Editing an antibody Fv against an Enterococcus DUF1643 domain-containing protein

The starting design is an antibody Fv that sits on its target, a DUF1643 domain-containing protein from Enterococcus, mainly through its three VH loops.

Starting design: VH: EVQLVESGAEVKKPGSSVKVSCMASGGSVSDYLVSWVRQAPGQGLEWMGGIIENAGFTNYAQKFQGRVTITADASTSTVYMELSSLRSEDTAVYYCARDGLFFTSGGYYLALGVWGQGTTVTVSS VL: QSALTQPASLSGSPGQSITISCSGSSSNIGGYYDLSWYQQHPGKAPKLIIYDVSNRPSGVSDRLSGSKSGTTASLTISGLQAEDEADYYCSSELNSGYLVFGGGTKLTVL

Target: MIEKKLEIVKTEIWRDSETRTHRYVFRREWESAKKDEKTGPLAVVITIRPSDIEPFTTDLTLFLIEQNIRKLGNYSGFLAVNLFSSTELTTASSYASKGTDENTMETLSTALSQKGVKTIIFAVGSVINSNTTAIEQTKTIYNLLNAKQKKMTKVLTDPNTGSWSHPLNPTCRKSWKLADIDPQLFEQLLPE

In silico complex, binder last:
């Protein structure tokens, strides 16, 4: 016997319309061709920066997010968002000068508040330990969250060390281990 | 197919530094772990460190911590390894290698599937 | 000293099978980390021959097979041929993006 399964996948991209140099959100939802579906449950996944690929093609980071969110089994889609929305970043030194625009924080806030969001995953990796601009941006995003959203937060971690990880990190490519965020962590990372 | 081309051979004096480049063609390196692996004459392979540019990730073997710096330039698809305070023991072939993008039903697996041709660095007075 | 231990040398006759061992610990081979094998002919760059314990990349002969048991990995080469004479390295990830190589095994085909 051969089993046939049908899946419908919806992809939505939010980007700057004038220059197309910022990608704010990559949203993908999967569902079978079954009856009416309700939105969700969805995960928001926060990484560092978008690829400069075409709007509807999938780079390796987005592929790994999708594979691992599907593998967790409790979600019907995700929104990939970034600390920095620019598609033109070449090095970490340009985060402060080129990383964001006037729409970056508004679109982040809107994405985090989308209907059906169940989990907010910080997947920003080891940059949280060393890059001042990335740490500040991470803190800013966390402080945008209301109390309900803060209860939804998780961090992608290395399963062996517990360190904050990124979807591209080798130990996170096969499976994801999510941990709760220590609210006091951000007070320890940077002096004011 | 992705190919990695390294910079040419170098002869250096003790105490100086060397910076070896590794340029990718036929594919991107910014989403992948790019490692530096060296091999002294008659010796085995020794992992020095690696970088995943788009993850903001860099890691170094403890032996080289403080002497090695690995950087990348996505605009040129090039990864660099700089080794400072050179000694005669640093005479070796230096390889860059990229993660090969391997899938199974369990996801991606790390293995160095693409290798550069190697750069001979000789440290002598 | 490497965290992964291989015999320094092995030899076999054409047509025979030989197994190269790679002994580690629960922190690498016995744990939640990738395991791979590399072949290196004299004067050449290493070539990946096994990933994820037992999988062969495209173009690698099915005479090469990999396995592990507990904290020991094994590379088996059946039907030895002259071109199998090379150095063989196991490798494991110790933590995120930190790799280690075994000391290498020189395989001689007599």
């Amino acid at each position: 016997m051969i089993e046939k399964k049908l899946e419908i996948v919806k992809t939505e991209i939010w980007r700057d319309s004038e220059t197309r140099t910022h990608r704010y959100v990559f949203r993908r939802e999967w569902e079978s061709a079954k009856k009416d579906e309700k939105t969700g449950p969805l995960a928001v996944v926060i990484t560092i920066r978008p690829s400069d690929i075409e709007p509807f093609t999938t780079d390796l980071t987005l592929f790994l997010i999708e594979q691992n969110i599907r593998k967790l089994g409790n979600y019907s889609g995700f929104l990939a968002v970034n600390l920095f929305s620019s598609t033109e970043l070449t090095t970490a030194s340009s985060y402060a000068s080129k990383g964001t625009d006037e729409n970056t924080m508004e679109t982040l806030s809107t994405a985090l508040s989308q209907k059906g969001v169940k989990t907010i995953i910080f997947a920003v990796g080891s940059v949280i330990n060393s890059n001042t601009t990335a740490i500040e941006q991470t803190k800013t995003i966390y402080n945008l969250l209301n109390a309900k959203q803060k209860k939804m937060t998780k961090v992608l971690t290395d399963p062996n060390t517990g360190s904050w990880s990124h979807p591209l990190n080798p130990t996170c490519r096969k499976s994801w281990k999510l941990a709760d965020i220590d609210p006091q962590l951000f007070e320890q990372l940077l002096p004011e | 197919e992705v190919q990695l081309v390294e910079s040419g051979a170098e002869v250096k004096k003790p105490g100086s530094s060397v910076k070896v480049s590794c340029m990718a063609s036929g594919g991107s390196v910014s989403d992948y772990l790019v490692s530096w692996v060296r091999q002294a004459p008659g010796q085995g392979l020794e992992w020095m460190g690696g970088i995943i540019e788009n993850a903001g990730f860099t890691n170094y073997a403890q032996k080289f911590q403080g002497r090695v710096t690995i950087t990348a330039d996505a605009s040129t698809s090039t990864v660099y390894m700089e080794l400072s305070s050179l000694r005669s023991e640093d005479t070796a072939v230096y390889y860059c290698a990229r993660d090969g993008l391997f899938f199974t039903s369990g996801g991606y697996y790390l293995a160095l599937g693409v290798w550069g041709q190697g750069t001979t660095v000789t440290v002598s007075s | 000293q490497s965290a992964l231990t291989q015999p320094a040398s092995l030899s076999g006759s054409p047509g025979q099978s030989i197994t190269i061992s790679c002994s580690g610990s629960s922190s690498n081979i016995g744990g939640y980390y990738d395991l791979s094998w590399y072949q290196q002919h004299p004067g050449k760059a290493p070539k990946l021959i096994i990933y994820d314990v037992s999988n062969r990349p495209s173009g690698v002969s099915d005479r090469l097979s990999g396995s592990k048991s507990g904290t020991t990995a094994s590379l088996t080469i059946s039907g030895l041929q002259a071109e199998d004479e090379a150095d063989y390295y196991c490798s494991s990830e110790l933590n995120s993006g930190y790799l280690v190589f075994g000391g290498g095994t020189k395989l001689t085909v007599l």

All structures and binding outcomes here are computed, not measured in the lab. Binder residues are marked VH or VL, and numbering runs sequentially along each chain instead of following an antibody scheme.

In CDR-H1, VH Asp31 and Tyr32 lie against target Leu60. CDR-H2 covers target His166, Leu168 and Pro170, while VH Glu53 and Asn54 engage target Arg49. CDR-H3 meets target Leu60, Phe63 and Leu64, with VH Asp99 pairing with target Arg173. VL Tyr33 and Asp34 reach target Asn160 and Lys174, respectively. Each round edits the best design so far, called the parent.

1. VH Glu53Gly removes a side chain that forms a salt bridge with target Arg49. Would you keep this variant or drop it? Drop it; predicted binding suffers. The glycine cannot be placed reliably, but losing the charge pair is a likely cause, perhaps along with a looser loop.

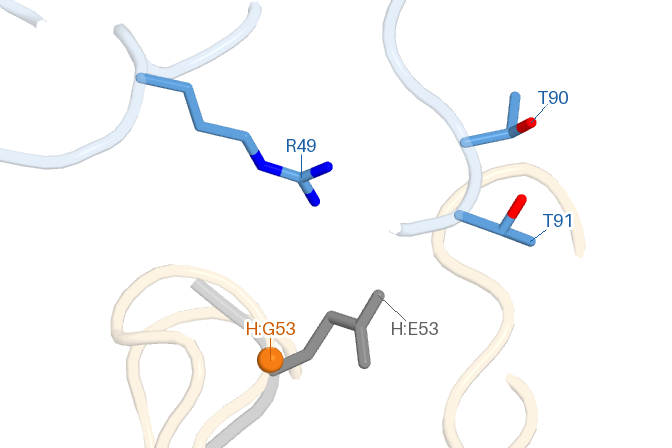
VH Glu53Gly is shown with the old side chain in gray, the new residue in orange, and target Arg49, Thr90 and Thr91 in blue. These views use one predicted model apiece and draw its polar contacts as dashes; only those that persist from model to model count as bonds in the text.

2. VH Asp31Glu lengthens an acid that rests against target Leu60 and Leu168. Does the variant bind less well than the parent? No, it is predicted to bind better, and it becomes the parent. Glutamate keeps both contacts and adds hydrogen bonds to target Ser51 and Thr61 and to the backbone of target Leu60 and Thr61. The extra carbon probably brings these partners within reach, outweighing the like charge of nearby target Asp59.

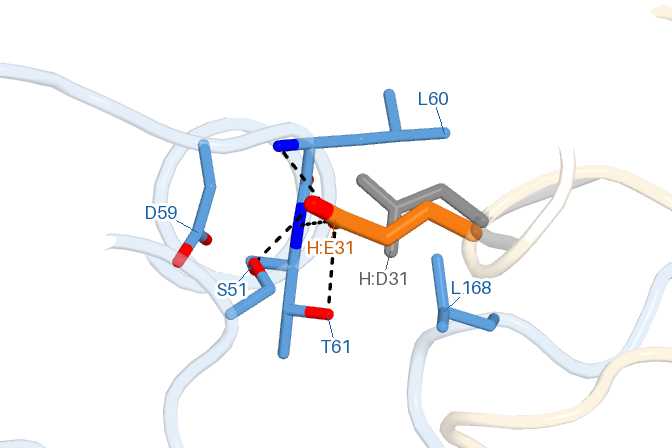
VH Asp31Glu is shown with target Ser51, Asp59, Leu60, Thr61 and Leu168.

3. VH Phe57Tyr adds a hydroxyl to a ring that only grazes target Ser126 and Asn169. Were the binder to carry it, how would it fare? Better than the parent, by prediction, so the edit is carried forward. Tyrosine settles against target Asn169 and Pro170, and framework residue VH Ala74 gains contact with target Thr90. The gain may come from closer seating at both places.

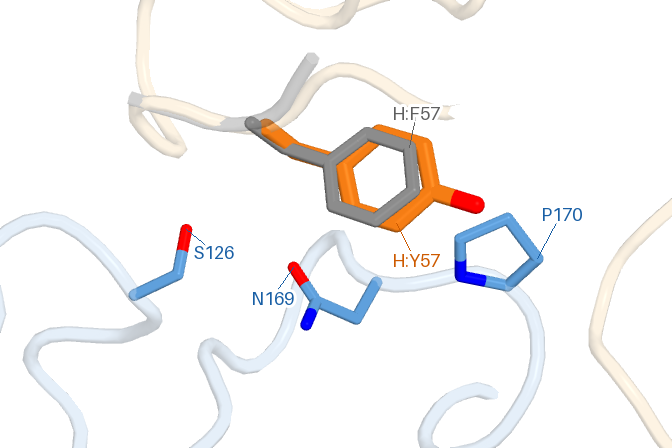
VH Phe57Tyr is shown with target Ser126, Asn169 and Pro170.

4. VH Tyr57Ser + VH Gly107Asp takes that ring off target Asn169 and Pro170 and replaces a glycine with no lasting target contact. Does this variant outperform the parent? It does not; predicted binding is on par, and the parent stays. Serine only brushes target Ser126 and Asn169, while the aspartate forms a salt bridge with target Lys71. A gain may offset a loss, but neither edit is tested alone.

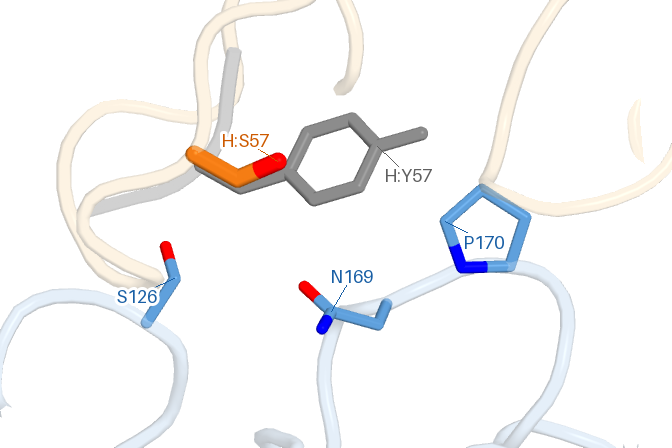
VH Tyr57Ser is shown with target Ser126, Asn169 and Pro170.

5. VH Asn54Leu replaces an amide that hydrogen-bonds to target Arg49 and Ser51. If you introduce it, does binding go down? No, predicted binding goes up, and this is the new parent. Leucine nestles against target Arg49, Ser51 and Leu168, although VH Glu31 loses its hydrogen bond to target Ser51. Nonpolar bulk seems to be worth more here than the amide's hydrogen bonds.

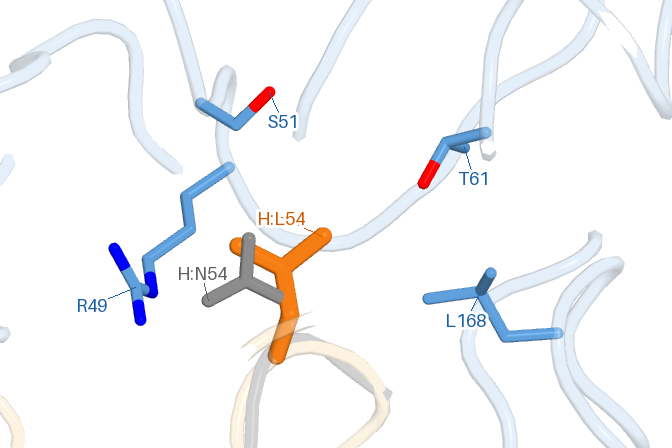
VH Asn54Leu is shown with target Arg49, Ser51, Thr61 and Leu168.

6. VH Leu101Phe enlarges a CDR-H3 residue lying against target Leu60. If your budget covers only variants that improve binding, does this one qualify? It doesn't; predicted binding is flat, and leucine stays. The ring finds no stable contact with the target, which suggests that the leucine's contact contributes little.

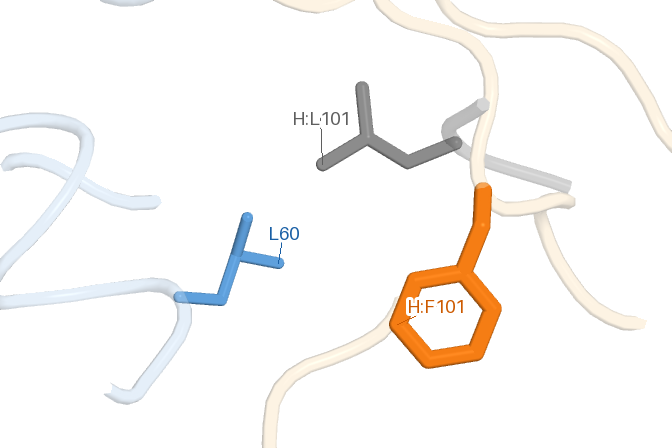
VH Leu101Phe is shown with target Leu60.

7. VL Gly97Ser adds a small side chain where CDR-L3 skims target Pro170 and Thr171. Would you keep it or drop it? Either way, predicted binding hardly shifts, so the parent is retained. Serine makes no consistent contact with the target, as might be expected at the fringe of an interface.

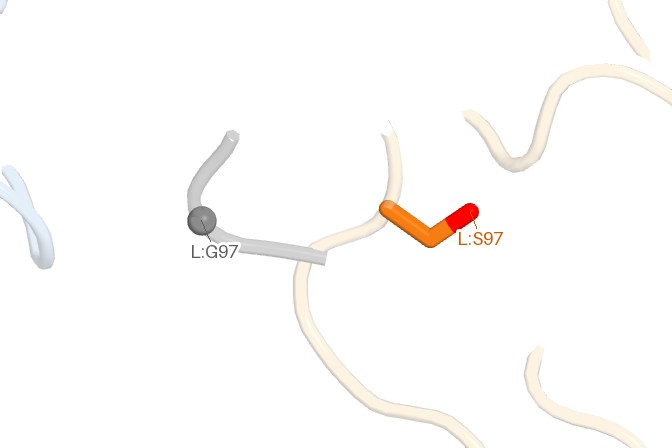
VL Gly97Ser is shown with the old binder laid onto the new pose and no target residue close enough to draw.

8. VH Glu31Arg reverses the charge of a residue that hydrogen-bonds to target Thr61 and the backbone of target Leu60 and Thr61, and touches target Ser51, Asp59 and Leu168. Does the variant bind less well than the parent? Yes, far less well in the prediction, and it is discarded. Arginine bonds instead to the backbone of target Arg49 and Pro50, placing its positive charge near that of Arg49. The VH Glu53 salt bridge disappears, as do contacts from VH Tyr57 to target Asn169 and VH Ala74 to target Thr90. Repulsion and the loss of glutamate's hydrogen bonds probably both contribute.

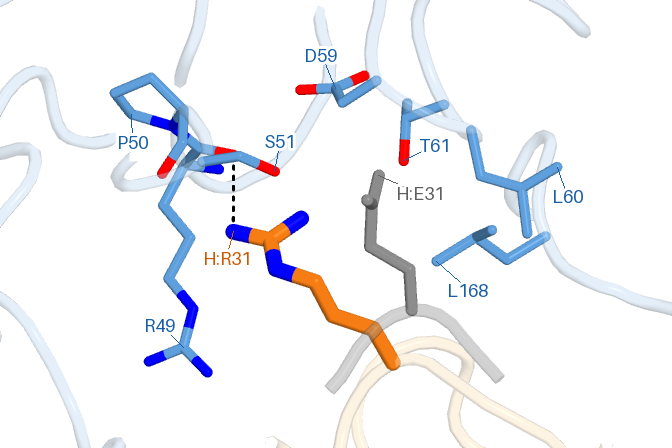
VH Glu31Arg is shown with target Arg49, Pro50, Ser51, Asp59, Leu60, Thr61 and Leu168.

9. VH Tyr57His puts a smaller, more polar ring where tyrosine lies on target Asn169 and Pro170. How would a binder carrying it fare? It is expected to do worse than the parent, so tyrosine stays. Histidine scarcely reaches those two residues, VH Ala74 loses its hold on target Thr90, and VL Asn95 loses a backbone hydrogen bond to target Asn160. Like phenylalanine, histidine appears to seat this edge of the binder less snugly.

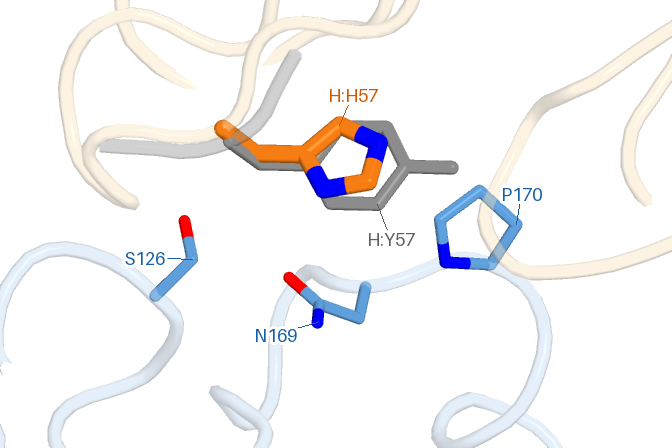
VH Tyr57His is shown with target Ser126, Asn169 and Pro170.

10. VH Leu54Glu puts an acid where leucine contacts target Arg49, Ser51 and Leu168. Is it fair to say that the variant outperforms the parent? No; it is predicted to underperform by a wide margin and is set aside. Glutamate hydrogen-bonds to target Ser51 and Thr61 and still touches target Leu168, but it lies near target Asp59 and forms no salt bridge with target Arg49. Repulsion and the cost of shedding water from a charged group likely outweigh the new bonds.

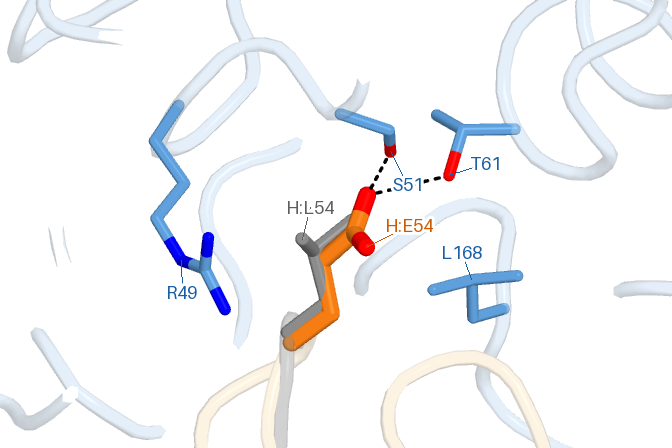
VH Leu54Glu is shown with target Arg49, Ser51, Thr61 and Leu168.

11. VH Gly56Asp + VH Phe103Ile replaces a glycine whose backbone hydrogen-bonds to target Ser126 and a phenylalanine with no stable target contact in this parent. If you introduce both, does binding go down? No, predicted binding rises sharply, and both edits are carried forward. Aspartate keeps the backbone bond and adds contact with target Val127, while isoleucine has no regular partner on the target. VH Phe102 now meets target Asp59 and Leu60, and VH Glu31 regains its bond to target Ser51. Meanwhile, VH Asp99, Leu101 and Tyr109 lose contacts with target Arg173, Leu60 and Lys174, respectively. A closer CDR-H2 fit, a repositioned CDR-H3 or both could explain the gain, so neither edit can take the credit alone.

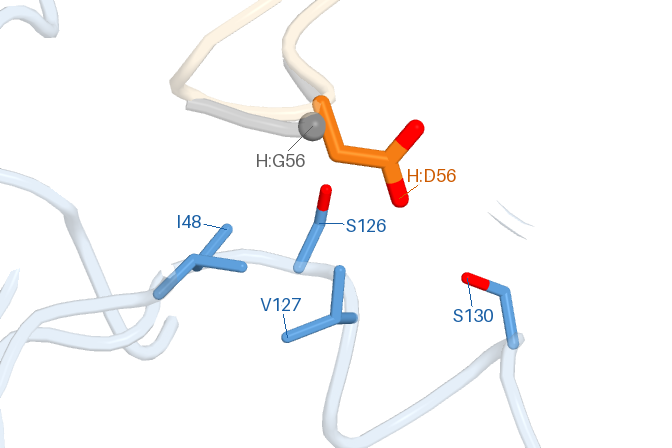
VH Gly56Asp is shown with target Ile48, Ser126, Val127 and Ser130.

12. VH Leu54Ala + VH Gly106Pro trims the leucine lying against target Arg49, Ser51 and Leu168 and stiffens a position with no persistent target contact. Does the pair earn a place in a budget reserved for improvements? It doesn't; predicted binding goes down, and the parent stands. Alanine makes only glancing contact with target Ile48, Arg49, His166 and Leu168, while proline rests on target Phe63. Lost bulk at VH position 54 is a plausible cause, though the proline may share the blame.

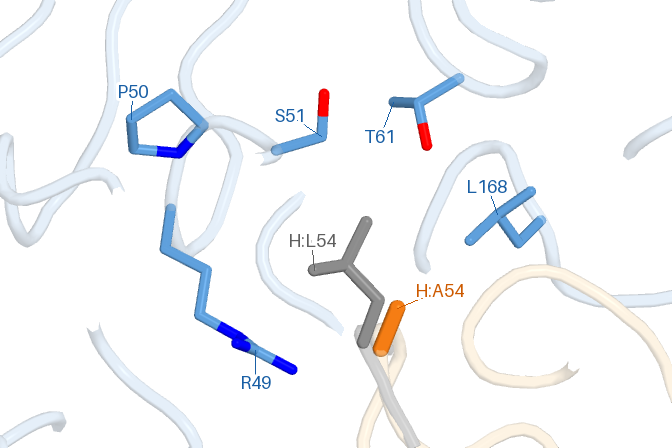
VH Leu54Ala is shown with target Arg49, Pro50, Ser51, Thr61 and Leu168.

13. VL Asn95His changes a residue in faint contact with target Asn160 and Thr171. Would you keep this one or drop it? It makes little difference to predicted binding, and the parent remains. Histidine bonds to target Asn160 through its backbone. Asparagine makes that bond in an earlier parent, so the new side chain probably adds little.

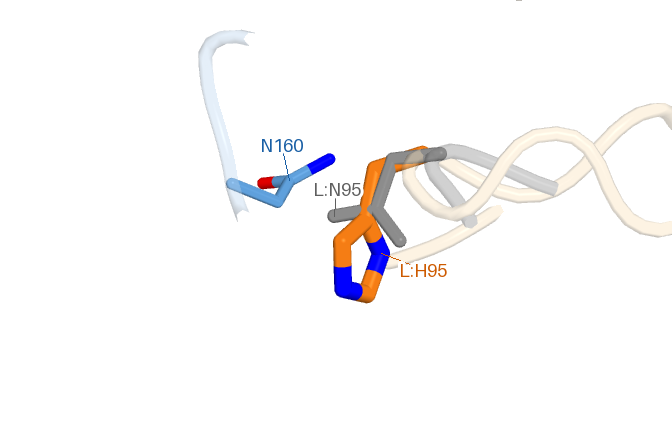
VL Asn95His is shown with target Asn160.

14. VH Leu110Glu substitutes an acid for a leucine that leans on target Arg173. Does the variant bind less well than the parent? Yes, less well as modelled, so leucine is kept. Both the glutamate and VH Asp99 form salt bridges with target Arg173, and VH Leu101 and Ile103 gain contacts with target Leu60 and Phe63, respectively. However, VH Phe102 leaves target Asp59 and Leu60, and VH Glu31 loses its bond to target Ser51. This partly reverses the contact changes of round 11, which may cost more than the salt bridges return.

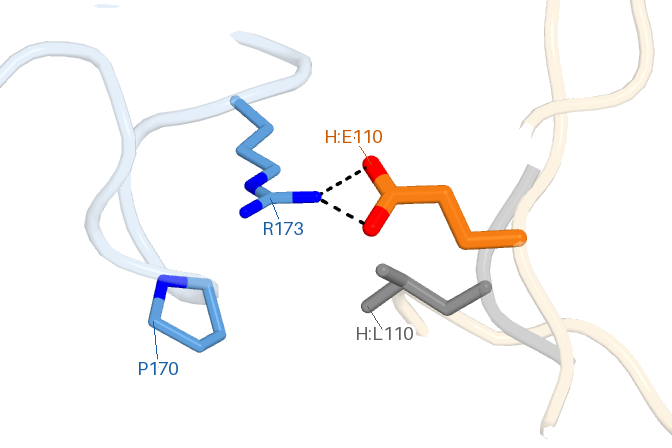
VH Leu110Glu is shown with target Pro170 and Arg173.

15. VH Ala55Thr + VL Ser96Tyr enlarges an alanine tucked against target His166 and Leu168 and a serine that just reaches target Asn160 and Thr171. Were the binder to carry both, how would it fare? Worse than the parent, by prediction, so neither is kept. Threonine adds contact with target Ile48 and hydrogen bonds to target Ser126 and Asn169, and tyrosine lies against target Asn160 and Thr171. Yet VH Leu54 trades target Ser51 for Ile48, and VH Asp56 loses its backbone bond to target Ser126. Crowding may displace CDR-H2, but the effects of the two edits cannot be separated.

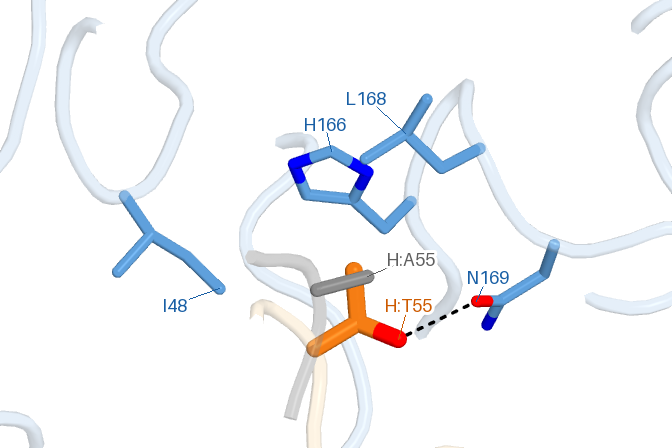
VH Ala55Thr is shown with target Ile48, His166, Leu168 and Asn169.

The best design overall comes from round 11 and is predicted to bind far better than the start. It carries Asp31Glu + Asn54Leu + Gly56Asp + Phe57Tyr + Phe103Ile, all in VH, and its interface is modelled with confidence.

Final design: VH: EVQLVESGAEVKKPGSSVKVSCMASGGSVSEYLVSWVRQAPGQGLEWMGGIIELADYTNYAQKFQGRVTITADASTSTVYMELSSLRSEDTAVYYCARDGLFITSGGYYLALGVWGQGTTVTVSS VL: QSALTQPASLSGSPGQSITISCSGSSSNIGGYYDLSWYQQHPGKAPKLIIYDVSNRPSGVSDRLSGSKSGTTASLTISGLQAEDEADYYCSSELNSGYLVFGGGTKLTVL

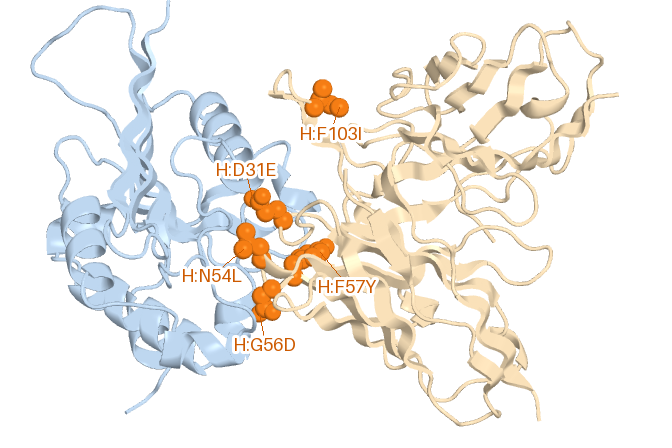
The final complex is shown with the target in pale blue, the binder in pale orange, and side chains that differ from the start as orange spheres.

Against this target, the predictions favor a close fit from CDR-H1 and CDR-H2. They call for glutamate at VH 31 to reach target Ser51 and Thr61, and glutamate at VH 53 to pair with target Arg49. VH 54 suits a nonpolar side chain of leucine's size beside target Leu168, and tyrosine is the best ring tried at VH 57, against target Asn169 and Pro170. VH Asp56 and Ile103 are favored as a pair. In CDR-H3 of the best design, aromatic VH Phe102 and Tyr108 cover the patch around target Leu60 and Phe63, though neither is tested by an edit, and VH Leu110 lies along target Arg173.

The predictions argue most strongly against arginine at VH 31 and glutamate at VH 54. They also disfavor glycine at VH 53, histidine at VH 57 and glutamate at VH 110. Shrinking VH 54 or enlarging VH 55 looks risky, on the evidence of paired edits only, and the single CDR-L3 edits offer no predicted gain. An added hydrogen bond or salt bridge appears to be a poor trade when it crowds like charges or unsettles the contacts around target Arg49, Ser51 and Leu60.